Target, a bacterial cupin domain-containing protein: MTSAYMQYPTGLDFCPLLEGLERDHCQCPHWGYVIEGSIRVNYEDGTEEVVGAGEIYYWPSGHTVFVEEAVKMVEFSPHDQMSQVLAHVVGKL

Starting nanobody, numbered sequentially along its chain: QVQLVESGGGLVQVGGSLRLSCVVSGSTYDLNVIGWYRQAPGKRREMVADIYGDFMIIYAGSVKGRFTISRDNAKKTSYLQMNNVKPEDTGVYYCRLIDKGDYWGQGTQVTVSS

Folding the sequences together gives this model.
Amino acid sequence: MTSAYMQYPTGLDFCPLLEGLERDHCQCPHWGYVIEGSIRVNYEDGTEEVVGAGEIYYWPSGHTVFVEEAVKMVEFSPHDQMSQVLAHVVGKL
Amino acid sequence: QVQLVESGGGLVQVGGSLRLSCVVSGSTYDLNVIGWYRQAPGKRREMVADIYGDFMIIYAGSVKGRFTISRDNAKKTSYLQMNNVKPEDTGVYYCRLIDKGDYWGQGTQVTVSS
Repeated sequence: MTSAYMQYPTGLDFCPLLEGLERDHCQCPHWGYVIEGSIRVNYEDGTEEVVGAGEIYYWPSGHTVFVEEAVKMVEFSPHDQMSQVLAHVVGKL
Repeated sequence: QVQLVESGGGLVQVGGSLRLSCVVSGSTYDLNVIGWYRQAPGKRREMVADIYGDFMIIYAGSVKGRFTISRDNAKKTSYLQMNNVKPEDTGVYYCRLIDKGDYWGQGTQVTVSS
């Protein structure tokens, strides 16, 4: 497991960054806590959730995210899966 | 030819502060990943902080709230501000750049003493 602290700006959209992964979604599960801001997660089945400041989240495999308000958050993820997703994201930049 | 040169390492007392710098040459230094990694003796190299382009920042949980990564694109320089240092922060700190390739600096030693 990897623990990380993340800062993402308002309007960051992961959909184009995850394109090319399995079903164009992140398959790495995430557990975390939003310190400030808000982030919307969309699942493969079309459902979505908004996670705001002070909330704990679990995002199973098959998600994309959009930052509605600049976030500061702590997230835990399987190390090898997260590393693969981040390497893919680097290739989209 | 891409080159990364770290500086600012040295001896620092527990609870103290230190600022590391990494100057990048031979890269456009645009829409890339720049980061800091560290390796203690007998341990694997671990991520400390990464900046993806100018917008995404990720820190290792062990340094959250104590370390700050930043970049100055005009100077092609990245910084790691290390505050409230602990003995476990001792190690060699490496600057990393991912552009068209994956590049590392030679490293700078940070030693935290009581």

All structures and outcomes here reflect how a predictive model sees the interface, and none comes from an experiment.

## Mutant 1

What does Y52M+I57L do to the starting design? Predicted affinity is about the same. In the binder's CDR2, Tyr52 lies against the target's helical Leu86 and Val90 and loop residue Leu93, while methionine keeps only the last two. Leu57 preserves a backbone hydrogen bond to the target's Gln7 and adds side-chain contact with it. Gains and losses may cancel, and the starting design stays.

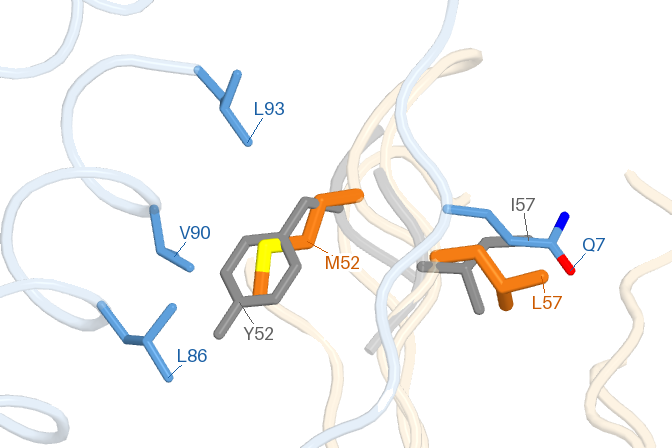
Y52M+I57L beside the target's Gln7, Leu86, Val90 and Leu93, with old side chains gray, new ones orange and target residues blue. Only one of the repeated predictions is pictured each time, with dashes for its possible hydrogen bonds; a bond that most other predictions lack is treated as absent in the text.

## Mutant 2

How does G53N+F55S, also in CDR2, compare? Computed binding goes up sharply. The binder's Phe55 touches the target's Pro9, Leu12 and Leu93, but serine reaches only Pro9. Gly53 grazes Leu93, and asparagine finds no lasting partner. These thinner contacts do not explain the gain, and neither swap can be credited alone. This becomes the best design so far.

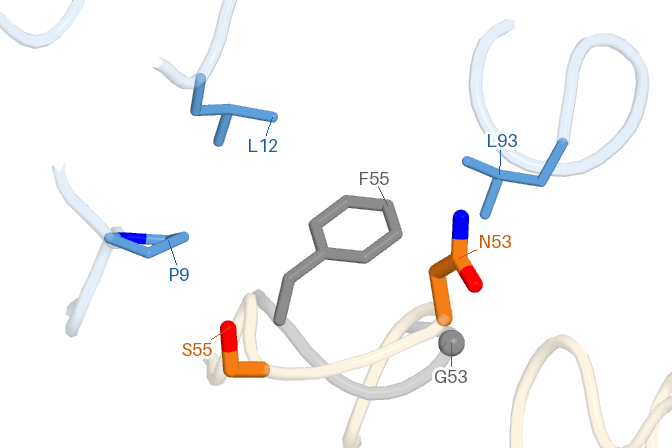
G53N+F55S with the target's Pro9, Leu12 and Leu93.

## Mutant 3

What follows from V33Y+I57A? Predicted affinity is lower, so the pair is dropped. In CDR1, Val33 only brushes the target's Val90 and Leu93, whereas tyrosine settles against Val90. Ala57 keeps the backbone bond to the target's Gln7. No clear contact is lost, though alanine's small size and weaker preference for strands could matter.

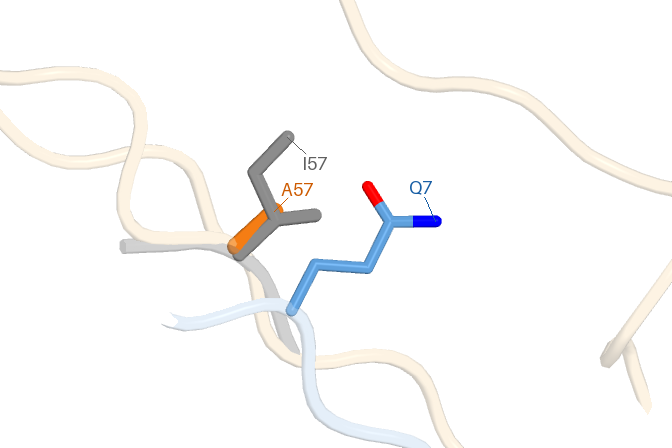
I57A next to the target's Gln7.

## Mutant 4

And V33Y+Y52M+S55N? Computed binding hardly moves. The binder's Tyr33 again meets the target's Val90, but position 52 gives up that residue and holds only Leu93. Asn55 skims the target's Gln7 and Pro9, where serine rested on Pro9. Contact seems to be redistributed with little added, and mutant 2 remains the best design so far.

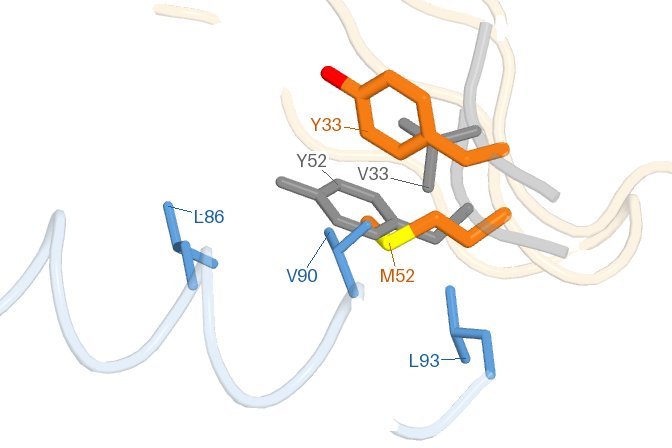
V33Y and Y52M near the target's Leu86, Val90 and Leu93.

## Mutant 5

How does V33Y+Y52H+Y59R fare? Predicted affinity is far lower, and all three swaps are discarded. The model cannot place this binder reliably, so its contacts are unknown. The replaced Tyr52 covers the target's Val90 and Leu93, while Tyr59, also in CDR2, pairs its backbone with the target's Tyr5 and leans on it. More polar side chains may suit these surfaces poorly.

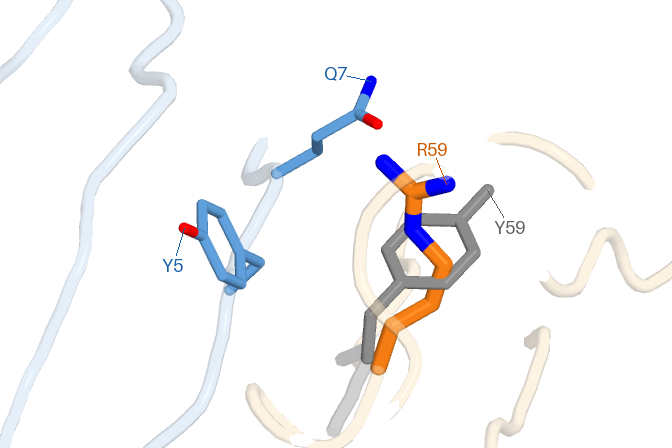
Y59R with the target's Tyr5 and Gln7.

## Mutant 6

What is the effect of T28V+I57L? Computed binding goes down, leaving mutant 2 in place. Position 28 in CDR1 has no stable target contact with either side chain, and Leu57 again adds contact with the target's Gln7. In the binder's framework, Arg44 gains a salt bridge to the target's Asp80 while Lys64 leaves the target's Val74. These mixed changes offer no clear cause.

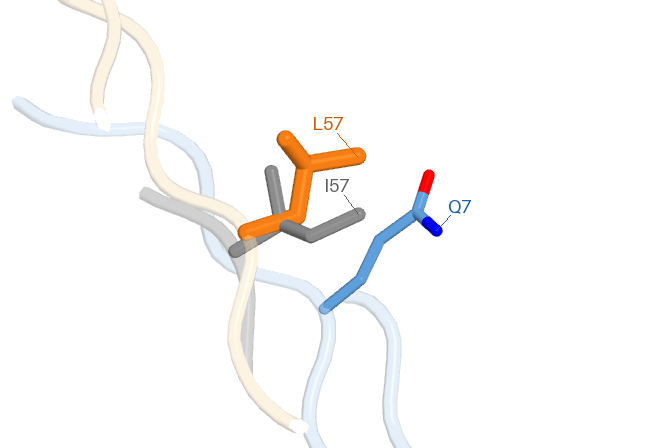
I57L beside the target's Gln7.

## Mutant 7

Where does V33Y+S55N+I57L lead? Predicted affinity is higher, and all three swaps carry forward. The binder's Tyr33 covers both Val90 and Leu93 on the target, although Tyr52 loses Val90. Asn55 keeps serine's contact with the target's Pro9, and Leu57 adds side-chain contact to its backbone bond with Gln7. The larger ring plausibly reaches hydrophobic surface that valine only grazes, but each swap has appeared before without a gain, so the combination seems to matter.

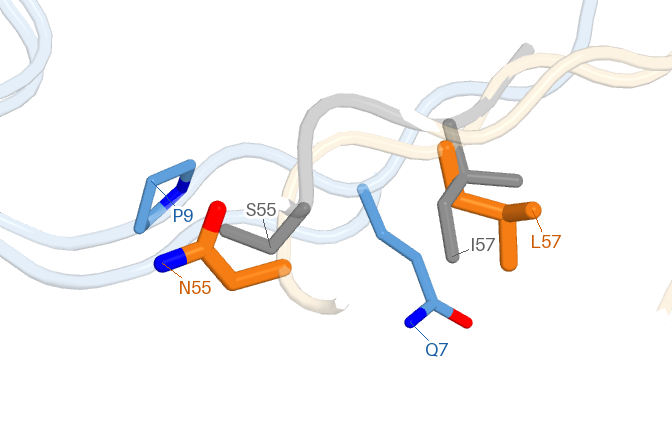
S55N and I57L with the target's Gln7 and Pro9.

## Mutant 8

What about D30N+N53M? Predicted affinity is essentially unchanged, and mutant 7 stays. Position 30 in CDR1 holds no steady contact either way, while Met53 reaches the target's Leu93, which asparagine does not. The binder's Tyr52, Ile58 and Lys64 also gain contacts, but Tyr33 loses the target's Leu93 and Asn55 loses Pro9, perhaps offsetting the additions.

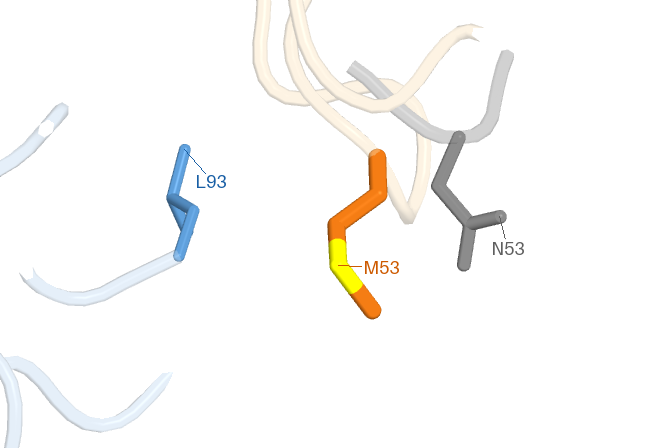
N53M near the target's Leu93.

## Mutant 9

What happens with Y52R+N55R? Computed binding goes down steeply, and the pair is rejected. The partners are unchanged: binder position 52 meets the target's Leu93, and position 55 meets Pro9. Chemistry is the likelier explanation, since both arginines bring a positive charge to nonpolar residues that cannot compensate for displaced water.

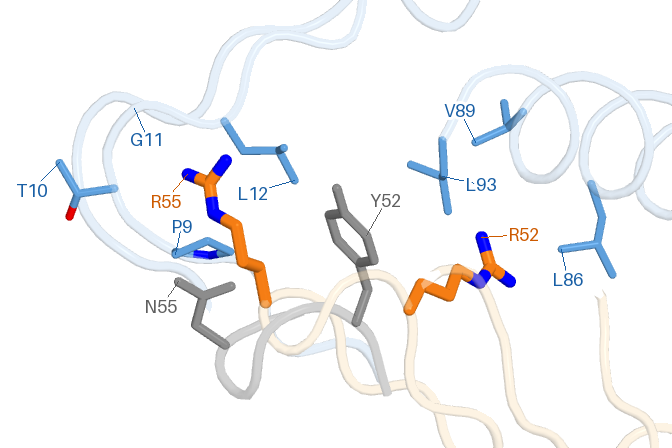
Y52R+N55R with target residues including Pro9, Leu12 and Leu93.

## Mutant 10

How does M56I+L57S+I98V turn out? Predicted affinity is lower, so none is kept. In CDR2, Met56 touches the target's Tyr8, Leu12 and helical Phe14, and the shorter, branched isoleucine trades Phe14 for Pro9. Ser57 keeps the backbone bond to the target's Gln7 but replaces leucine's packing with another hydrogen bond. In CDR3, Val98 meets the target's Val90 as isoleucine does. Reduced nonpolar reach is a plausible cause.

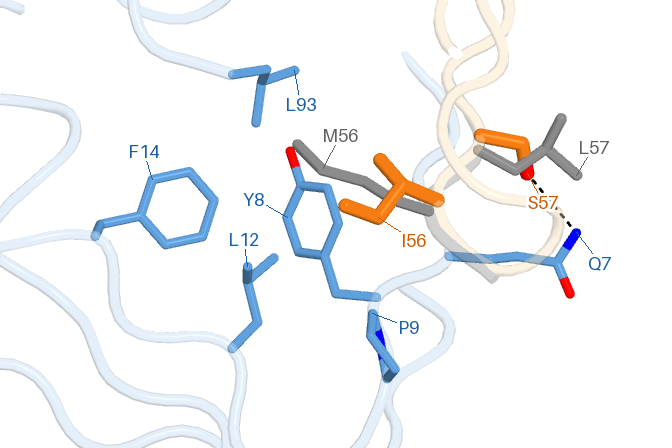
M56I and L57S with target residues including Gln7, Tyr8, Pro9, Leu12 and Phe14.

## Mutant 11

What comes of Y52K+Y59K? Predicted affinity is much lower, and mutant 7 stands. No trustworthy bound arrangement emerges. The swaps remove the binder rings that meet the target's Leu93 and Tyr5. Together with mutants 5 and 9, this suggests that positive charge is unwelcome at one or both positions.

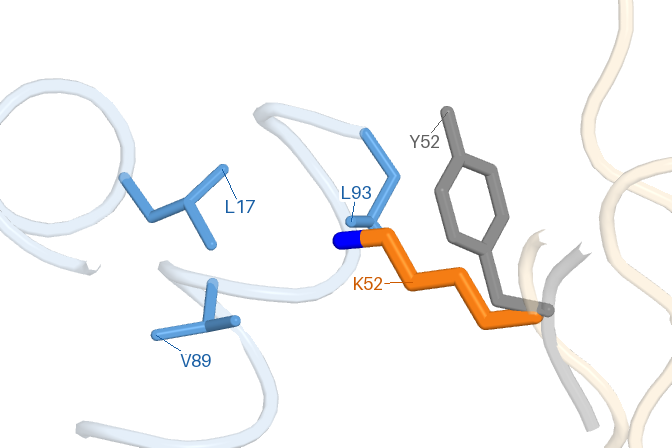
Y52K, laid onto the earlier design's pose, with the target's Leu17, Val89 and Leu93.

## Mutant 12

How does the binder respond to Y59L+R96S+I98T? Computed binding holds roughly level, and the swaps are not adopted. Leu59 keeps both the backbone bond and the side-chain contact with the target's Tyr5, suggesting that a ring is optional there. In CDR3, Ser96 loses arginine's faint touch on the target's Val90, and Thr98 only grazes Val90 and Gly91. Those CDR3 contacts may contribute little.

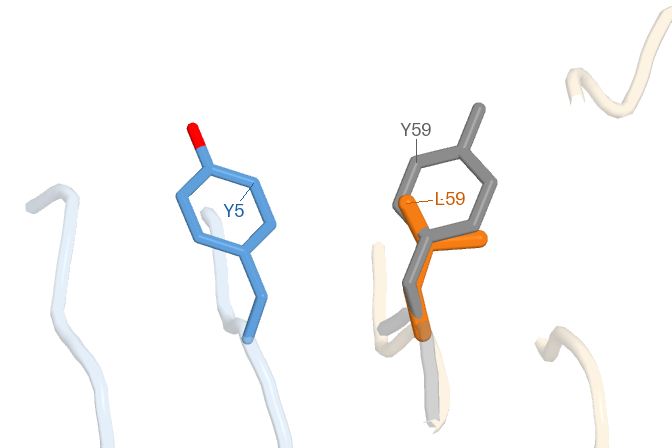
Y59L against the target's Tyr5.

## Mutant 13

What does Y52M+N53M bring? Computed binding goes up, making this the best design so far. The binder's Met52 touches the target's Val90 and Leu93, where tyrosine reaches only Leu93. Met53 replaces an asparagine with no steady partner and nestles among the target's Leu12, Leu17 and Leu93.

Flexible, nonpolar methionine suits such a leucine cluster. Beside Tyr52 in mutant 8, Met53 reaches only Leu93, so the slimmer neighbor may let it fit better. Neither swap gives a gain in its earlier combinations.

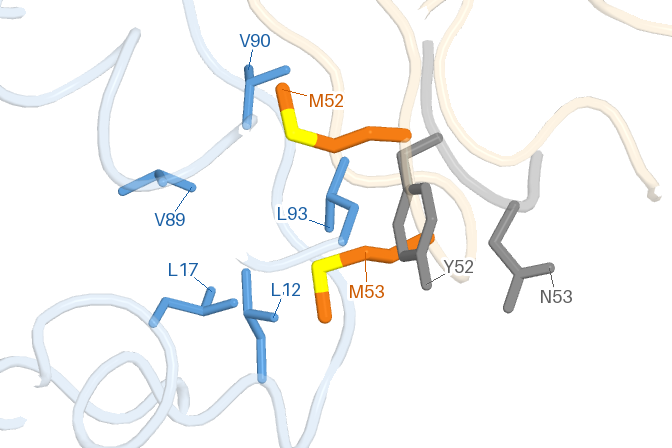
Y52M+N53M among the target's Leu12, Leu17, Val89, Val90 and Leu93.

## Mutant 14

What results from I58V+Y59W? Predicted affinity is markedly lower, and both swaps are set aside. The binder's Val58 still meets the target's Met6, and Trp59 keeps both interactions with Tyr5 while also reaching Gln7. Lys64 loses the target's Val74, but the contacts hardly account for so large a fall. Valine may fill its space less well, or tryptophan may crowd the paired strands.

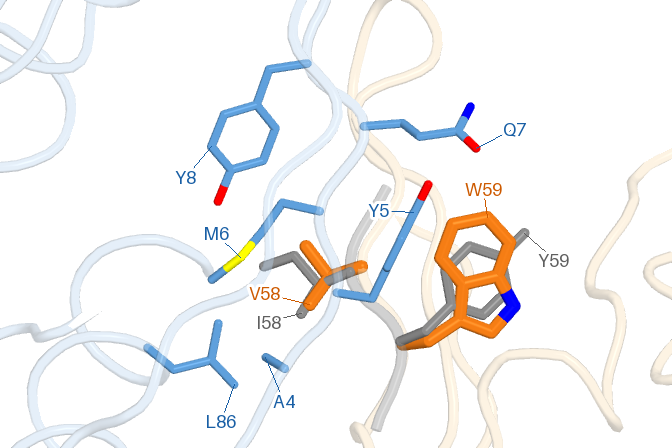
I58V+Y59W with target residues including Tyr5, Met6 and Gln7.

## Mutant 15

How does M56E+I58L perform? Computed binding goes down a long way, so mutant 13 stays. The binder's placement becomes too uncertain to read contacts. Glutamate would put a negative charge where Met56 meets the target's Tyr8, Leu12 and Phe14, a likely mismatch. Leucine also changes the shape that Ile58 presents to the target's Met6, and the two effects cannot be separated.

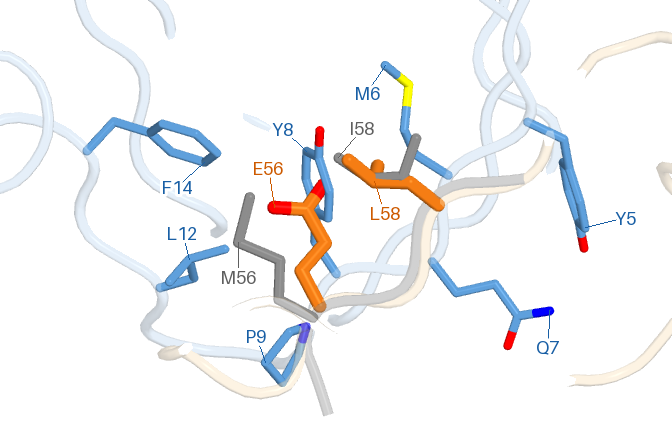
M56E+I58L, laid onto the earlier design's pose, with target residues including Met6, Tyr8, Leu12 and Phe14.

## Mutant 16

What changes with N55M+L57F? Predicted affinity is lower, and neither swap is retained. The binder's Met55 sits against the target's Pro9, which asparagine only skims, and Phe57 keeps leucine's interactions with Gln7. Elsewhere, Asn32 gains the target's Leu93, but Tyr33 loses it and Met53 loses Leu17. The added bulk may disturb the fit against the leucine cluster.

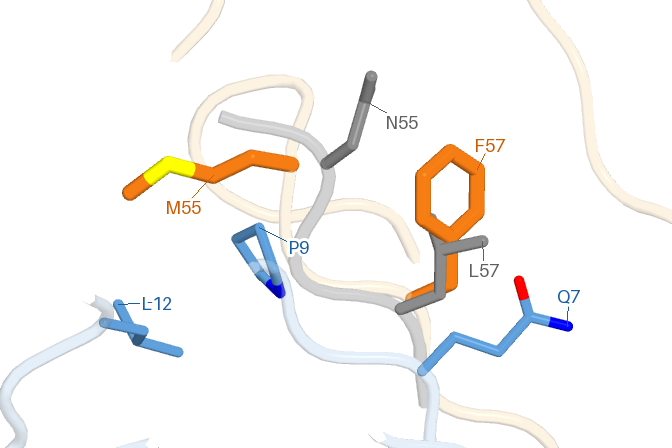
N55M+L57F near the target's Gln7, Pro9 and Leu12.

## Mutant 17

What is the outcome of M52Y+M53A+N55L? Computed binding goes down heavily, and the swaps are dropped. The binder's Tyr52 keeps the target's Val90 but loses Leu93, and Ala53 gives up all of methionine's leucine contacts. Leu55 brushes more of the target than asparagine does, but nowhere firmly. Uncovering the leucine cluster probably contributes, although Leu55 may share the blame.

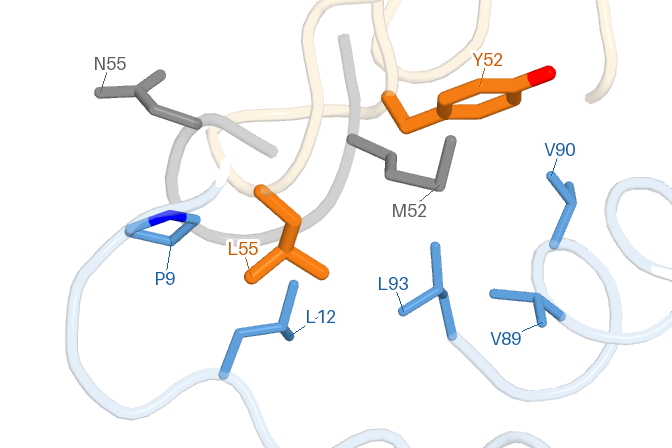
M52Y and N55L with the target's Pro9, Leu12, Val89, Val90 and Leu93.

## What this target wants

The best design overall is mutant 13, with far higher predicted affinity than the start and a confidently modelled interface. It differs from the start by V33Y+Y52M+G53M+F55N+I57L.

Its sequence: QVQLVESGGGLVQVGGSLRLSCVVSGSTYDLNYIGWYRQAPGKRREMVADIMMDNMLIYAGSVKGRFTISRDNAKKTSYLQMNNVKPEDTGVYYCRLIDKGDYWGQGTQVTVSS

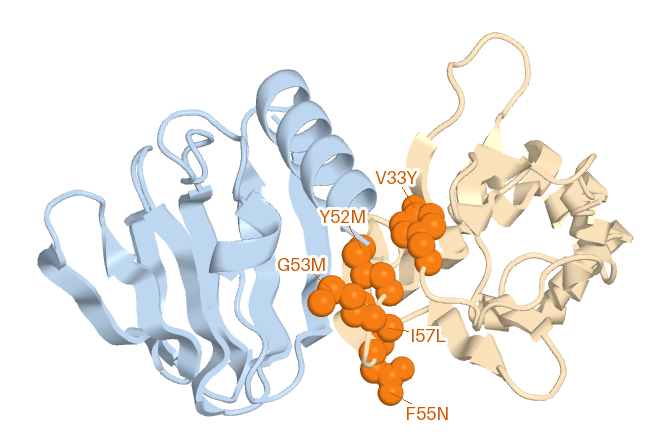
The whole final complex, with the target pale blue, the binder pale orange and side chains that differ from the start as orange spheres.

The predictions favor a binder that pairs with the target's N-terminal strand. Backbone hydrogen bonds join the binder's Leu57, Tyr59 and Gly61 to the target's Gln7, Tyr5 and Ser3, while the binder's Ile58 covers Met6 and Lys64 meets Tyr5 and Val74. Leucine at 57, isoleucine at 58 and tyrosine or leucine at 59 suit this edge in the models.

They also favor nonpolar cover for the neighboring hydrophobic surface: the binder's Tyr33 and Met52 on the target's Val90 and Leu93, Met53 among its leucines, and Met56 against Tyr8, Leu12 and Phe14. Binder position 55 seems best small and polar, as serine or asparagine, while CDR3 appears more forgiving.

Mutants with charge at binder positions 52, 55, 56 or 59 all have much lower predicted affinity. The predictions also discourage large hydrophobic residues at 55, alanine, serine or phenylalanine at 57, and I58V+Y59W. Because every swap comes with others, these preferences are inferences from combinations.